Student: The target is 3-dehydroquinate dehydratase from Alphaproteobacteria.

Target sequence: MLGYVIGTEAGSTDELLAGLAERLLAQGRRLAGAVQINRDVPGQARCAMDLRLLPSGATVTISQSLGPLARGCRLDPAGLEYAVAAAETALEAAPELLIVNKFGKQEIAGRGFRGVIGEALMRGIPVLVGLNAQNLEGFLGFAGAFAEPVAPDAARLADWCACHLAPDREPQI

Starting minibinder: LEELKARLEELIDLAREYFEEWLEMIENAEEVDPADIEEVAEIVKELIREIIRTKREIRREERRERRRERRGRQ

This is the structural model for those sequences.
Amino acid sequence: MLGYVIGTEAGSTDELLAGLAERLLAQGRRLAGAVQINRDVPGQARCAMDLRLLPSGATVTISQSLGPLARGCRLDPAGLEYAVAAAETALEAAPELLIVNKFGKQEIAGRGFRGVIGEALMRGIPVLVGLNAQNLEGFLGFAGAFAEPVAPDAARLADWCACHLAPDREPQI
Amino acid sequence: LEELKARLEELIDLAREYFEEWLEMIENAEEVDPADIEEVAEIVKELIREIIRTKREIRREERRERRRERRGRQ
């Protein structure tokens, strides 16, 4: 189904989802989507944002510098669209879970990962997304009827996956 | 088994159709009755539940066929 995680501390959602993806891949689970890796850039007010694509592990940068006057990180639309296309392709392999690093401004506007999330849901593939609290209303406007909260905790994320991912042998009641 | 797979594809196609309608309604929410938005959301949810159930049924039938093939069925 669709689960969402709202981080209560800076960067904690990104770390939770990245750690979950690594554990699931180590268990042999088939994944699609992307997790976010943030890099601190010394001496600058902005951070570098990378996505690690699933299942390949390849990285793509989704941030850009807009010059010396820019504040904070700026999205690189080309990098994001590349990651989205990779996730669309990965859905064709019938993954067991789609992980989306964050449902943000691009997705609220109907772009980014929004279409991939919808397609996964229509195929009955569980989806887990990260959220910034400021984007919660926009997310619920898109998917509130379909979504459930998951506590921002590694054990609770693992429990959610155990409830929604199929066992390796046969379905359990 | 082939009947279950055909049903799954029909359900997914139908779910896509209603989900696209849902998205259009959200983007024009000021012009759409909230009750109609909720109704379409319930339809989509029911289709997703049926899709999940059908996928489970397909997995069960595939397992039965593998067991019969191991017993030498023609």
């Amino acid at each position: 189904m669709l689960g969402y995680v709202i981080g209560t501390e800076a960067g904690s959602t990104d770390e939770l989802l990245a750690g979950l993806a690594e554990r699931l891949l180590a268990q042999g689970r088939r994944l699609a989507g992307a997790v976010q890796i943030n890099r601190d850039v010394p001496g600058q007010a902005r951070c570098a944002m990378d996505l690690r694509l699933l299942p390949s592990g390849a990285t793509v940068t989704i941030s850009q510098s807009l010059g010396p006057l820019a504040r904070g990180c700026r999205l690189d639309p080309a990098g994001l669209e590349y990651a989205v296309a990779a996730a669309e392709t990965a859905l064709e392999a019938a993954p067991e879970l789609l992980i989306v690093n964050k449902f943000g401004k691009q997705e609220i506007a109907g772009r980014g990962f929004r279409g991939v999330i919808g397609e996964a849901l229509m195929r009955g593939i569980p989806v887990l997304v990260g959220l910034n609290a400021q984007n919660l209303e926009g997310f619920l406007g898109f998917a509130g009827a379909f979504a459930e909260p998951v506590a921002p905790d590694a054990a609770r994320l693992a429990d959610w996956c155990a409830c929604h991912l199929a066992p390796d042998r046969e379905p359990q009641i | 088994l082939e009947e279950l797979k055909a049903r799954l594809e029909e359900l997914i196609d139908l779910a896509r159709e209603y989900f696209e309608e849902w998205l259009e309604m959200i983007e024009n929410a000021e012009e759409v009755d909230p009750a109609d938005i909720e109704e379409v959301a319930e339809i989509v949810k029911e289709l997703i539940r049926e899709i999940i159930r059908t996928k489970r049924e397909i997995r069960r039938e595939e397992r039965r066929e593998r067991r019969r093939e191991r017993r030498g069925r023609q």

All structures and binding effects discussed here are computed, not measured.

What do the binder changes W22M, A41I and K45E do to binding?

Tutor: Predicted binding becomes far weaker, so the starting sequence remains the working design. The binder's Trp22 hydrogen-bonds to the backbone of target Phe142, its Lys45 to that of target Ala145, and both rest against target Phe146. Methionine and glutamate cannot donate those bonds, and isoleucine may crowd the spot where Ala41 grazes the target. The variant has no reliable bound structure, so these reasons are inferences.

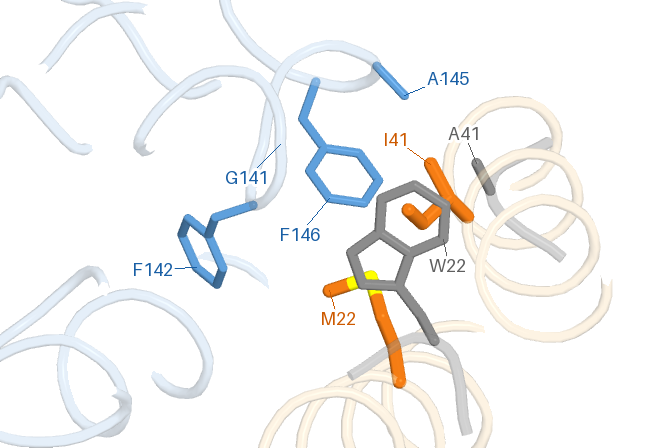
W22M and A41I beside target Gly141, Phe142, Ala145 and Phe146, with old side chains gray, new ones orange and target residues blue. Throughout, dashed lines are the polar contacts of just the one model drawn; a bond that most other predictions lack is treated as absent in the text.

Student: Would a variant with I26V, I51F and R63D outcompete the working design?

Tutor: No, it is predicted to lose. Aspartate at binder position 63 gives up arginine's salt bridge to target Glu170. The shorter Val26 meets target Gly141 instead of Phe142, while Phe51 leans on target Arg123. Elsewhere, binder Trp22 gains packing but loses its hydrogen bond, and binder Glu27 loses a salt bridge to target Arg114. The lost polar contacts may outweigh the new packing.

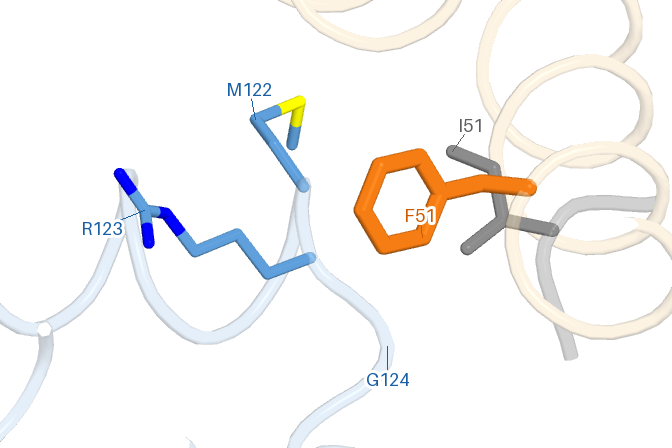
I51F beside target Met122, Arg123 and Gly124.

Student: How would I12V, K45P and I52L alter the interaction?

Tutor: They are expected to weaken it greatly, and no dependable binding arrangement emerges. Proline removes the lysine that bonds to target Ala145 and, lacking a backbone NH, probably distorts the binder's second helix. Valine also shortens binder Ile12, which sits against target Met122 and Arg123. Binder Ile52 only brushes target Gly124.

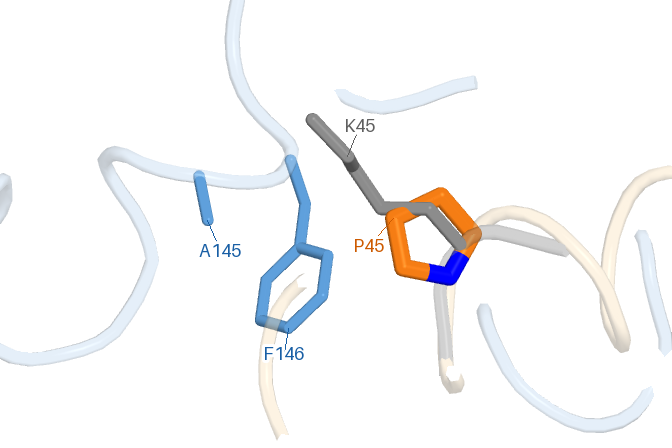
K45P laid onto the earlier design's pose, with target Ala145 and Phe146.

Student: How does the variant with E9R, R16H and E57A stack up against the working design?

Tutor: Roughly level in the predictions, so it is not adopted. Binder Arg16 forms a salt bridge with target Glu119 but lies near the target's positive Arg123. Histidine hydrogen-bonds to Glu119 and still touches target Met122, perhaps trading some attraction for less repulsion. Binder positions 9 and 57 make no lasting contact before or after.

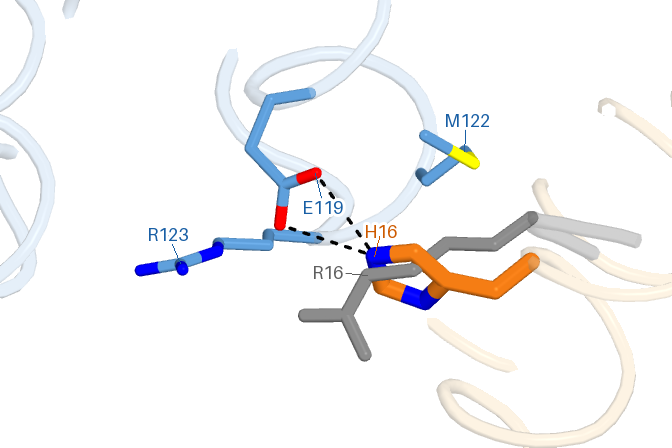
R16H beside target Glu119, Met122 and Arg123.

Student: Any binding penalty from I12V, F19V and V44I?

Tutor: Yes, a large predicted penalty. The binder's Phe19 spans target Gly118, Met122 and Phe142, and valine is probably too small to cover that nonpolar surface. Binder Val44 fits against target Met122 and Phe146, where isoleucine could be cramped, and Ile12 is shortened too. With no trustworthy structure for the variant, the blame cannot be divided.

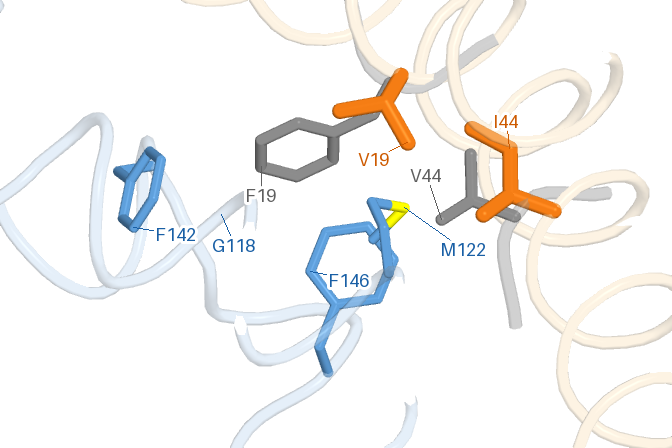
F19V and V44I laid onto the earlier design's pose, with target Gly118, Met122, Phe142 and Phe146.

Student: In short, what is the expected effect of I12V, R16P and R63Y?

Tutor: They are expected to diminish binding sharply, leaving the binder's placement uncertain. Its Arg16 and Arg63 pair with target Glu119 and Glu170, and neither replacement carries a charge. Proline may also bend the first helix just where it crosses target Met122, a turn from the shortened residue 12.

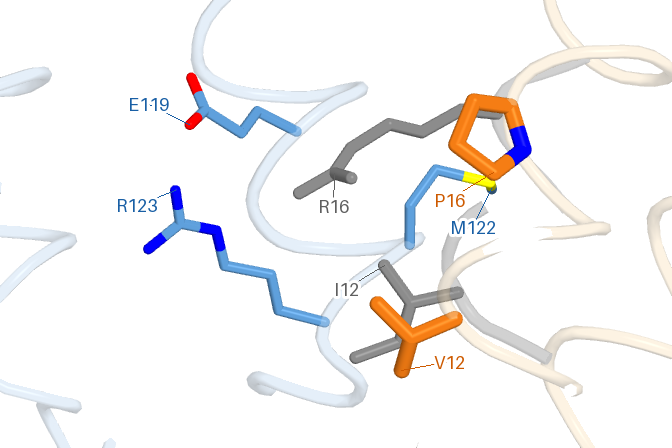
R16P and I12V beside target Glu119, Met122 and Arg123.

Student: What consequence does W22Y have for binding?

Tutor: Predicted binding becomes stronger, and this variant becomes the working design. Tryptophan bonds to the backbone of target Phe142 and touches Phe146, whereas tyrosine lies against target Ala145 and Phe146. As the only change, it earns the credit. The smaller aromatic ring may fit this patch better, though the contacts alone don't establish why.

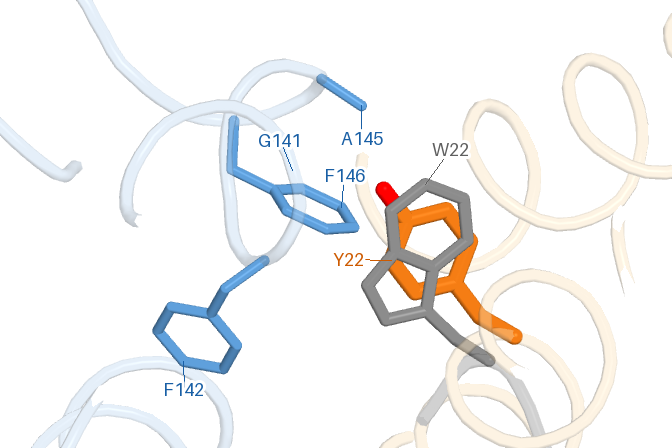
W22Y beside target Gly141, Phe142, Ala145 and Phe146.

Student: Would adding A41F, I51L and K55E beat that new working design?

Tutor: No, the variant is predicted to lose badly, with no clear way of docking. Binder Lys55 donates hydrogen bonds to the backbone of target Arg123 and Gly124, which glutamate cannot do. Phenylalanine may also be too bulky where binder Ala41 skims target Ala145 and Phe146. Binder Ile51 makes only light contact, so leucine's part is unclear.

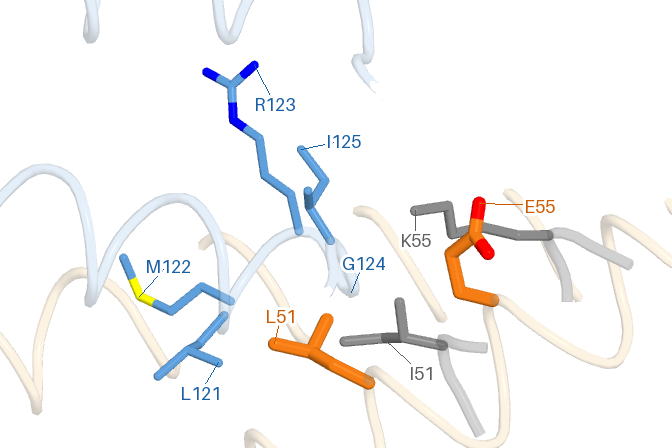
K55E and I51L beside target Leu121, Met122, Arg123, Gly124 and Ile125.

Student: How would L23V, E27D and V32A affect the interaction?

Tutor: They are predicted to strengthen it, and all three join Tyr22 in the working design. After W22Y, binder Glu27 no longer holds target Arg114 steadily, and the shorter Asp27 restores that salt bridge. Val23 only grazes target Arg114 and Phe142, giving up leucine's packing on Phe142, and binder loop position 32 has no stable contact either way. The salt bridge is a plausible cause, but it is not tested alone.

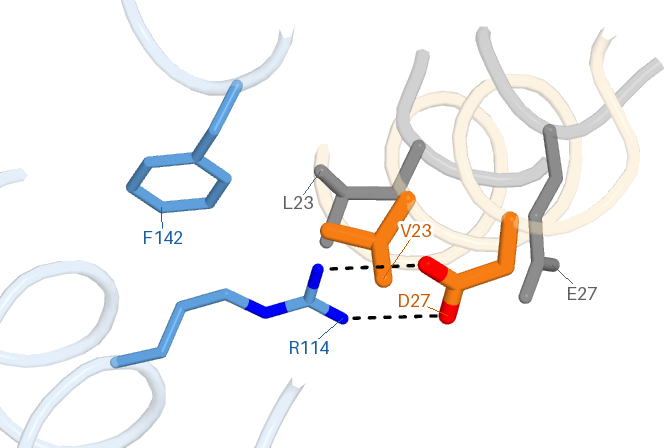
L23V and E27D beside target Arg114 and Phe142.

Student: Where does a variant with Y22M, D27N and V44L stand against the working design?

Tutor: Far behind it in predicted binding. In the current working design, Tyr22 hydrogen-bonds to the backbone of target Phe142 and presses against Phe142 and Phe146; methionine keeps only the Phe146 contact. Neutral Asn27 loses the salt bridge to target Arg114. Leu44 retains valine's partners, but binder Ile12 comes away from target Met122 and Arg123, suggesting a wider shift.

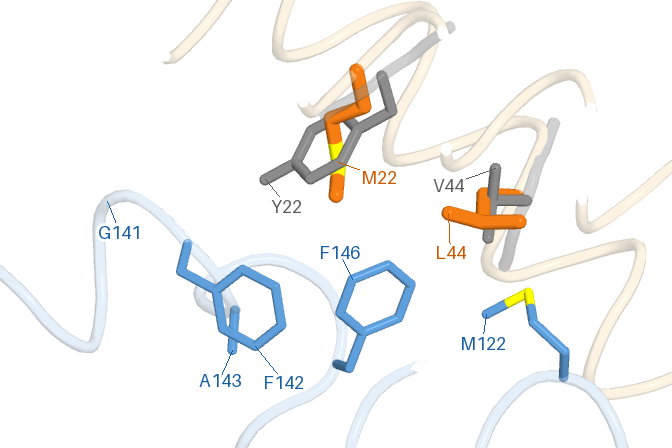
Y22M and V44L beside target Met122, Gly141, Phe142, Ala143 and Phe146.

Student: Is there a binding cost to Y22E, A41L and I52V?

Tutor: Yes, a heavy computed cost, and no convincing complex. Glutamate replaces the binder's aromatic ring with a charge beside target Phe142 and Phe146, probably a poor match for those oily side chains. Leucine adds bulk at binder position 41, and valine trims Ile52, which now touches target Met1.

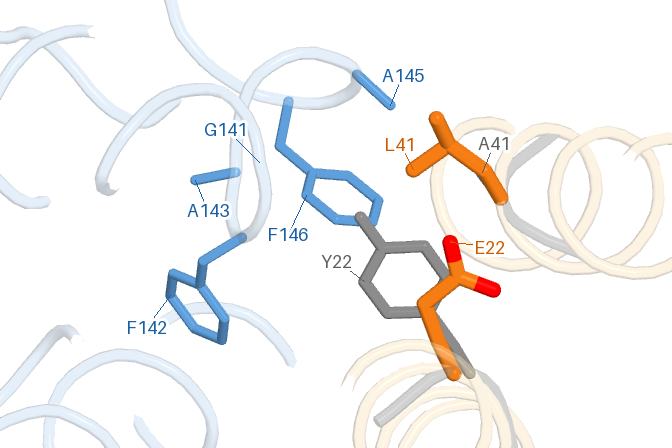
Y22E and A41L laid onto the earlier design's pose, with target Gly141, Phe142, Ala143, Ala145 and Phe146.

Student: Briefly, what should I expect from A15N?

Tutor: It is expected to have essentially no effect, so Ala15 stays. Asparagine keeps alanine's contact with target Met122 and adds a hydrogen bond to its backbone. However, binder Val44 and Ile48 lose their packing on that methionine, so gain and loss may cancel.

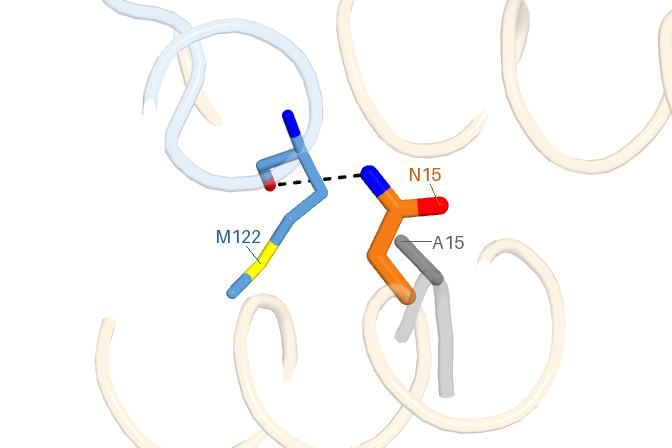
A15N beside target Met122.

Student: What happens to binding with V23K, D27S and K45L?

Tutor: It becomes weaker in the prediction. Neither Lys23 nor Ser27 of the binder holds on to the target, and the salt bridge to target Arg114 disappears. Leu45 keeps lysine's contact with target Phe146 and swaps Ala145 for Met1. Removing an acid and adding a positive charge near Arg114 is a likely reason.

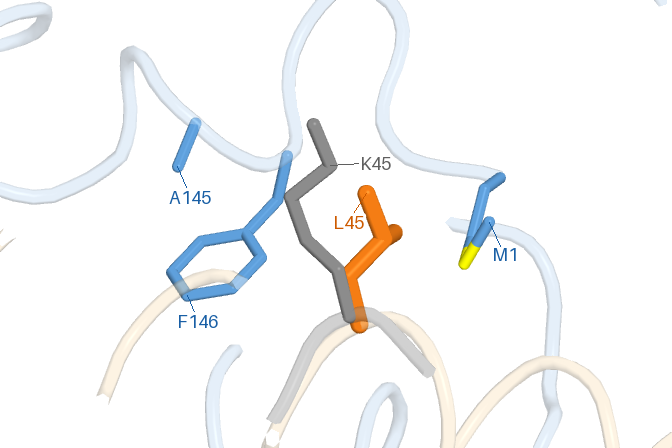
K45L beside target Met1, Ala145 and Phe146.

Student: Would the variant with Y22F, I48S and K55R win the target from the working design?

Tutor: No, it is predicted to lose by a wide margin, and its position on the target is unresolved. Small, polar serine probably cannot replace binder Ile48 against target Leu121 and Met122. Phenylalanine lacks the hydroxyl that Tyr22 offers to target Phe142, and arginine may not reproduce Lys55's bonds to the target backbone. Any of these could contribute.

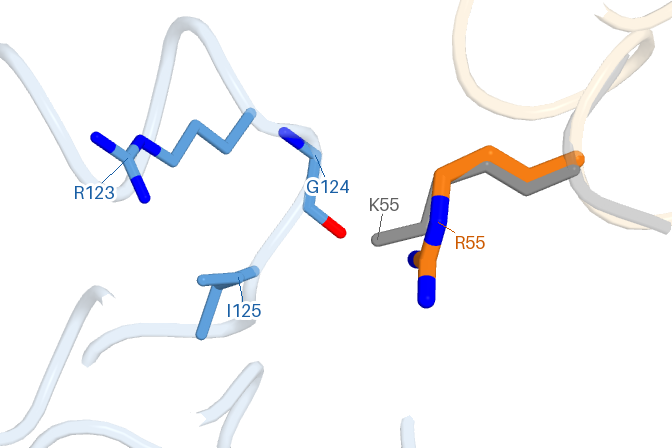
K55R laid onto the earlier design's pose, with target Arg123, Gly124 and Ile125.

Student: What would A41D, I51V and R59Y do to the interaction?

Tutor: They would weaken the modelled interaction severely. Aspartate puts a charge beside the target's nonpolar Ala145 and Phe146, tyrosine replaces the binder arginine resting on target Ala166, and valine shortens a side chain that only skims the target. No reliable structure shows which matters most.

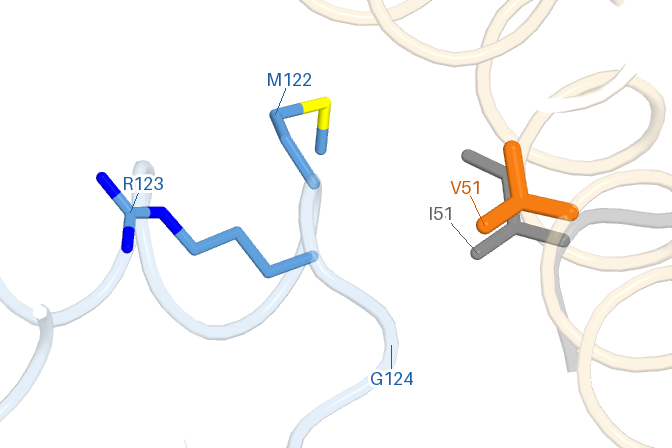
I51V laid onto the earlier design's pose, with target Met122, Arg123 and Gly124.

Student: How does a variant with I12L, R16Y and I48P compare with the working design?

Tutor: It falls far behind in predicted binding, without a well-defined complex. Proline removes binder Ile48 from target Leu121 and Met122 and probably disrupts the second helix. Tyrosine also forfeits Arg16's salt bridge to target Glu119, while Leu12 reshapes a side chain facing target Met122 and Arg123.

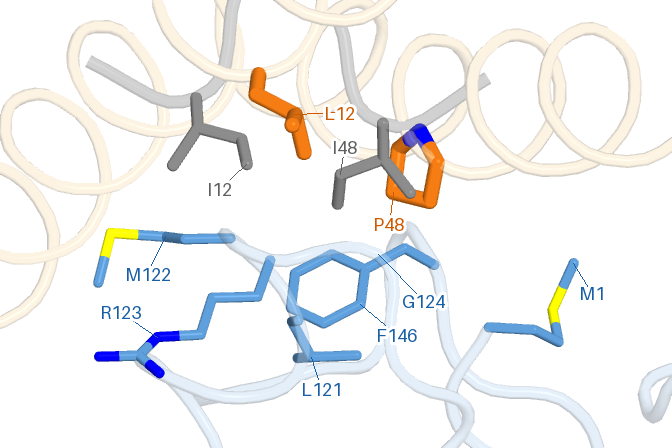
I48P and I12L beside target Met1, Leu121, Met122, Arg123, Gly124 and Phe146.

Student: Do R16L, A29P and I51V carry a binding penalty?

Tutor: None; they bring a predicted bonus and are kept. Binder Leu16 still covers target Met122, shedding both the salt bridge to Glu119 and the like charge near Arg123. Val51 settles against target Arg123, which isoleucine only brushes, although binder Ile12 loses contact with Met122. Pro29 sits in a binder loop and, like alanine, has no lasting target contact. Reduced repulsion may help, but the His16 variant is only level, so nonpolar packing or a stiffer loop may matter too. I51V also appears alongside A41D and R59Y, which now look the likelier causes of that loss.

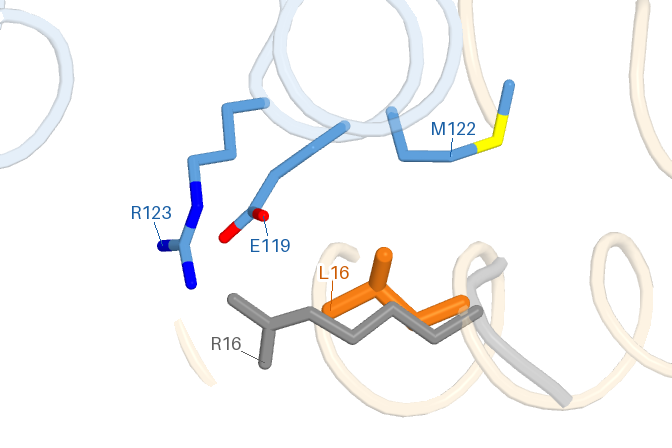
R16L beside target Glu119, Met122 and Arg123.

Student: Which design comes out best overall?

Tutor: This one, with predicted binding far better than the start and a confidently modelled interface. It carries R16L, W22Y, L23V, E27D, A29P, V32A and I51V.

Final sequence: LEELKARLEELIDLALEYFEEYVEMIDNPEEADPADIEEVAEIVKELIREVIRTKREIRREERRERRRERRGRQ

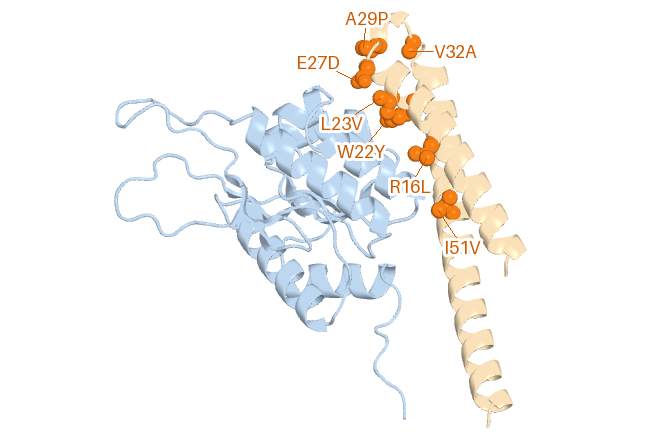
The whole final complex, with the target pale blue, the binder pale orange and side chains that differ from the start as orange spheres.

Student: So what does this target want from a binder?

Tutor: The predictions favor two helices covering the nonpolar patch formed by target Met122, Phe142 and Phe146. Binder Phe19 spans it, while Ala15, Leu16, Ile26, Val44, Ile48 and Lys45 pack around it. At binder position 22 they favor an aromatic ring that can donate a hydrogen bond, and tyrosine over tryptophan is the only gain traced to a single change.

Around the edge, they favor an acid at binder position 27 for target Arg114, lysine at 55 for the backbone of target Arg123 and Gly124, and branched nonpolar side chains at 12 and 51 against Arg123.

They disfavor proline within the helices, smaller side chains at 19 or 48, nonaromatic ones at 22, anything larger than alanine at 41, and acids at 45 or 55. Those cautions all come from variants with several changes, so each remains an inference.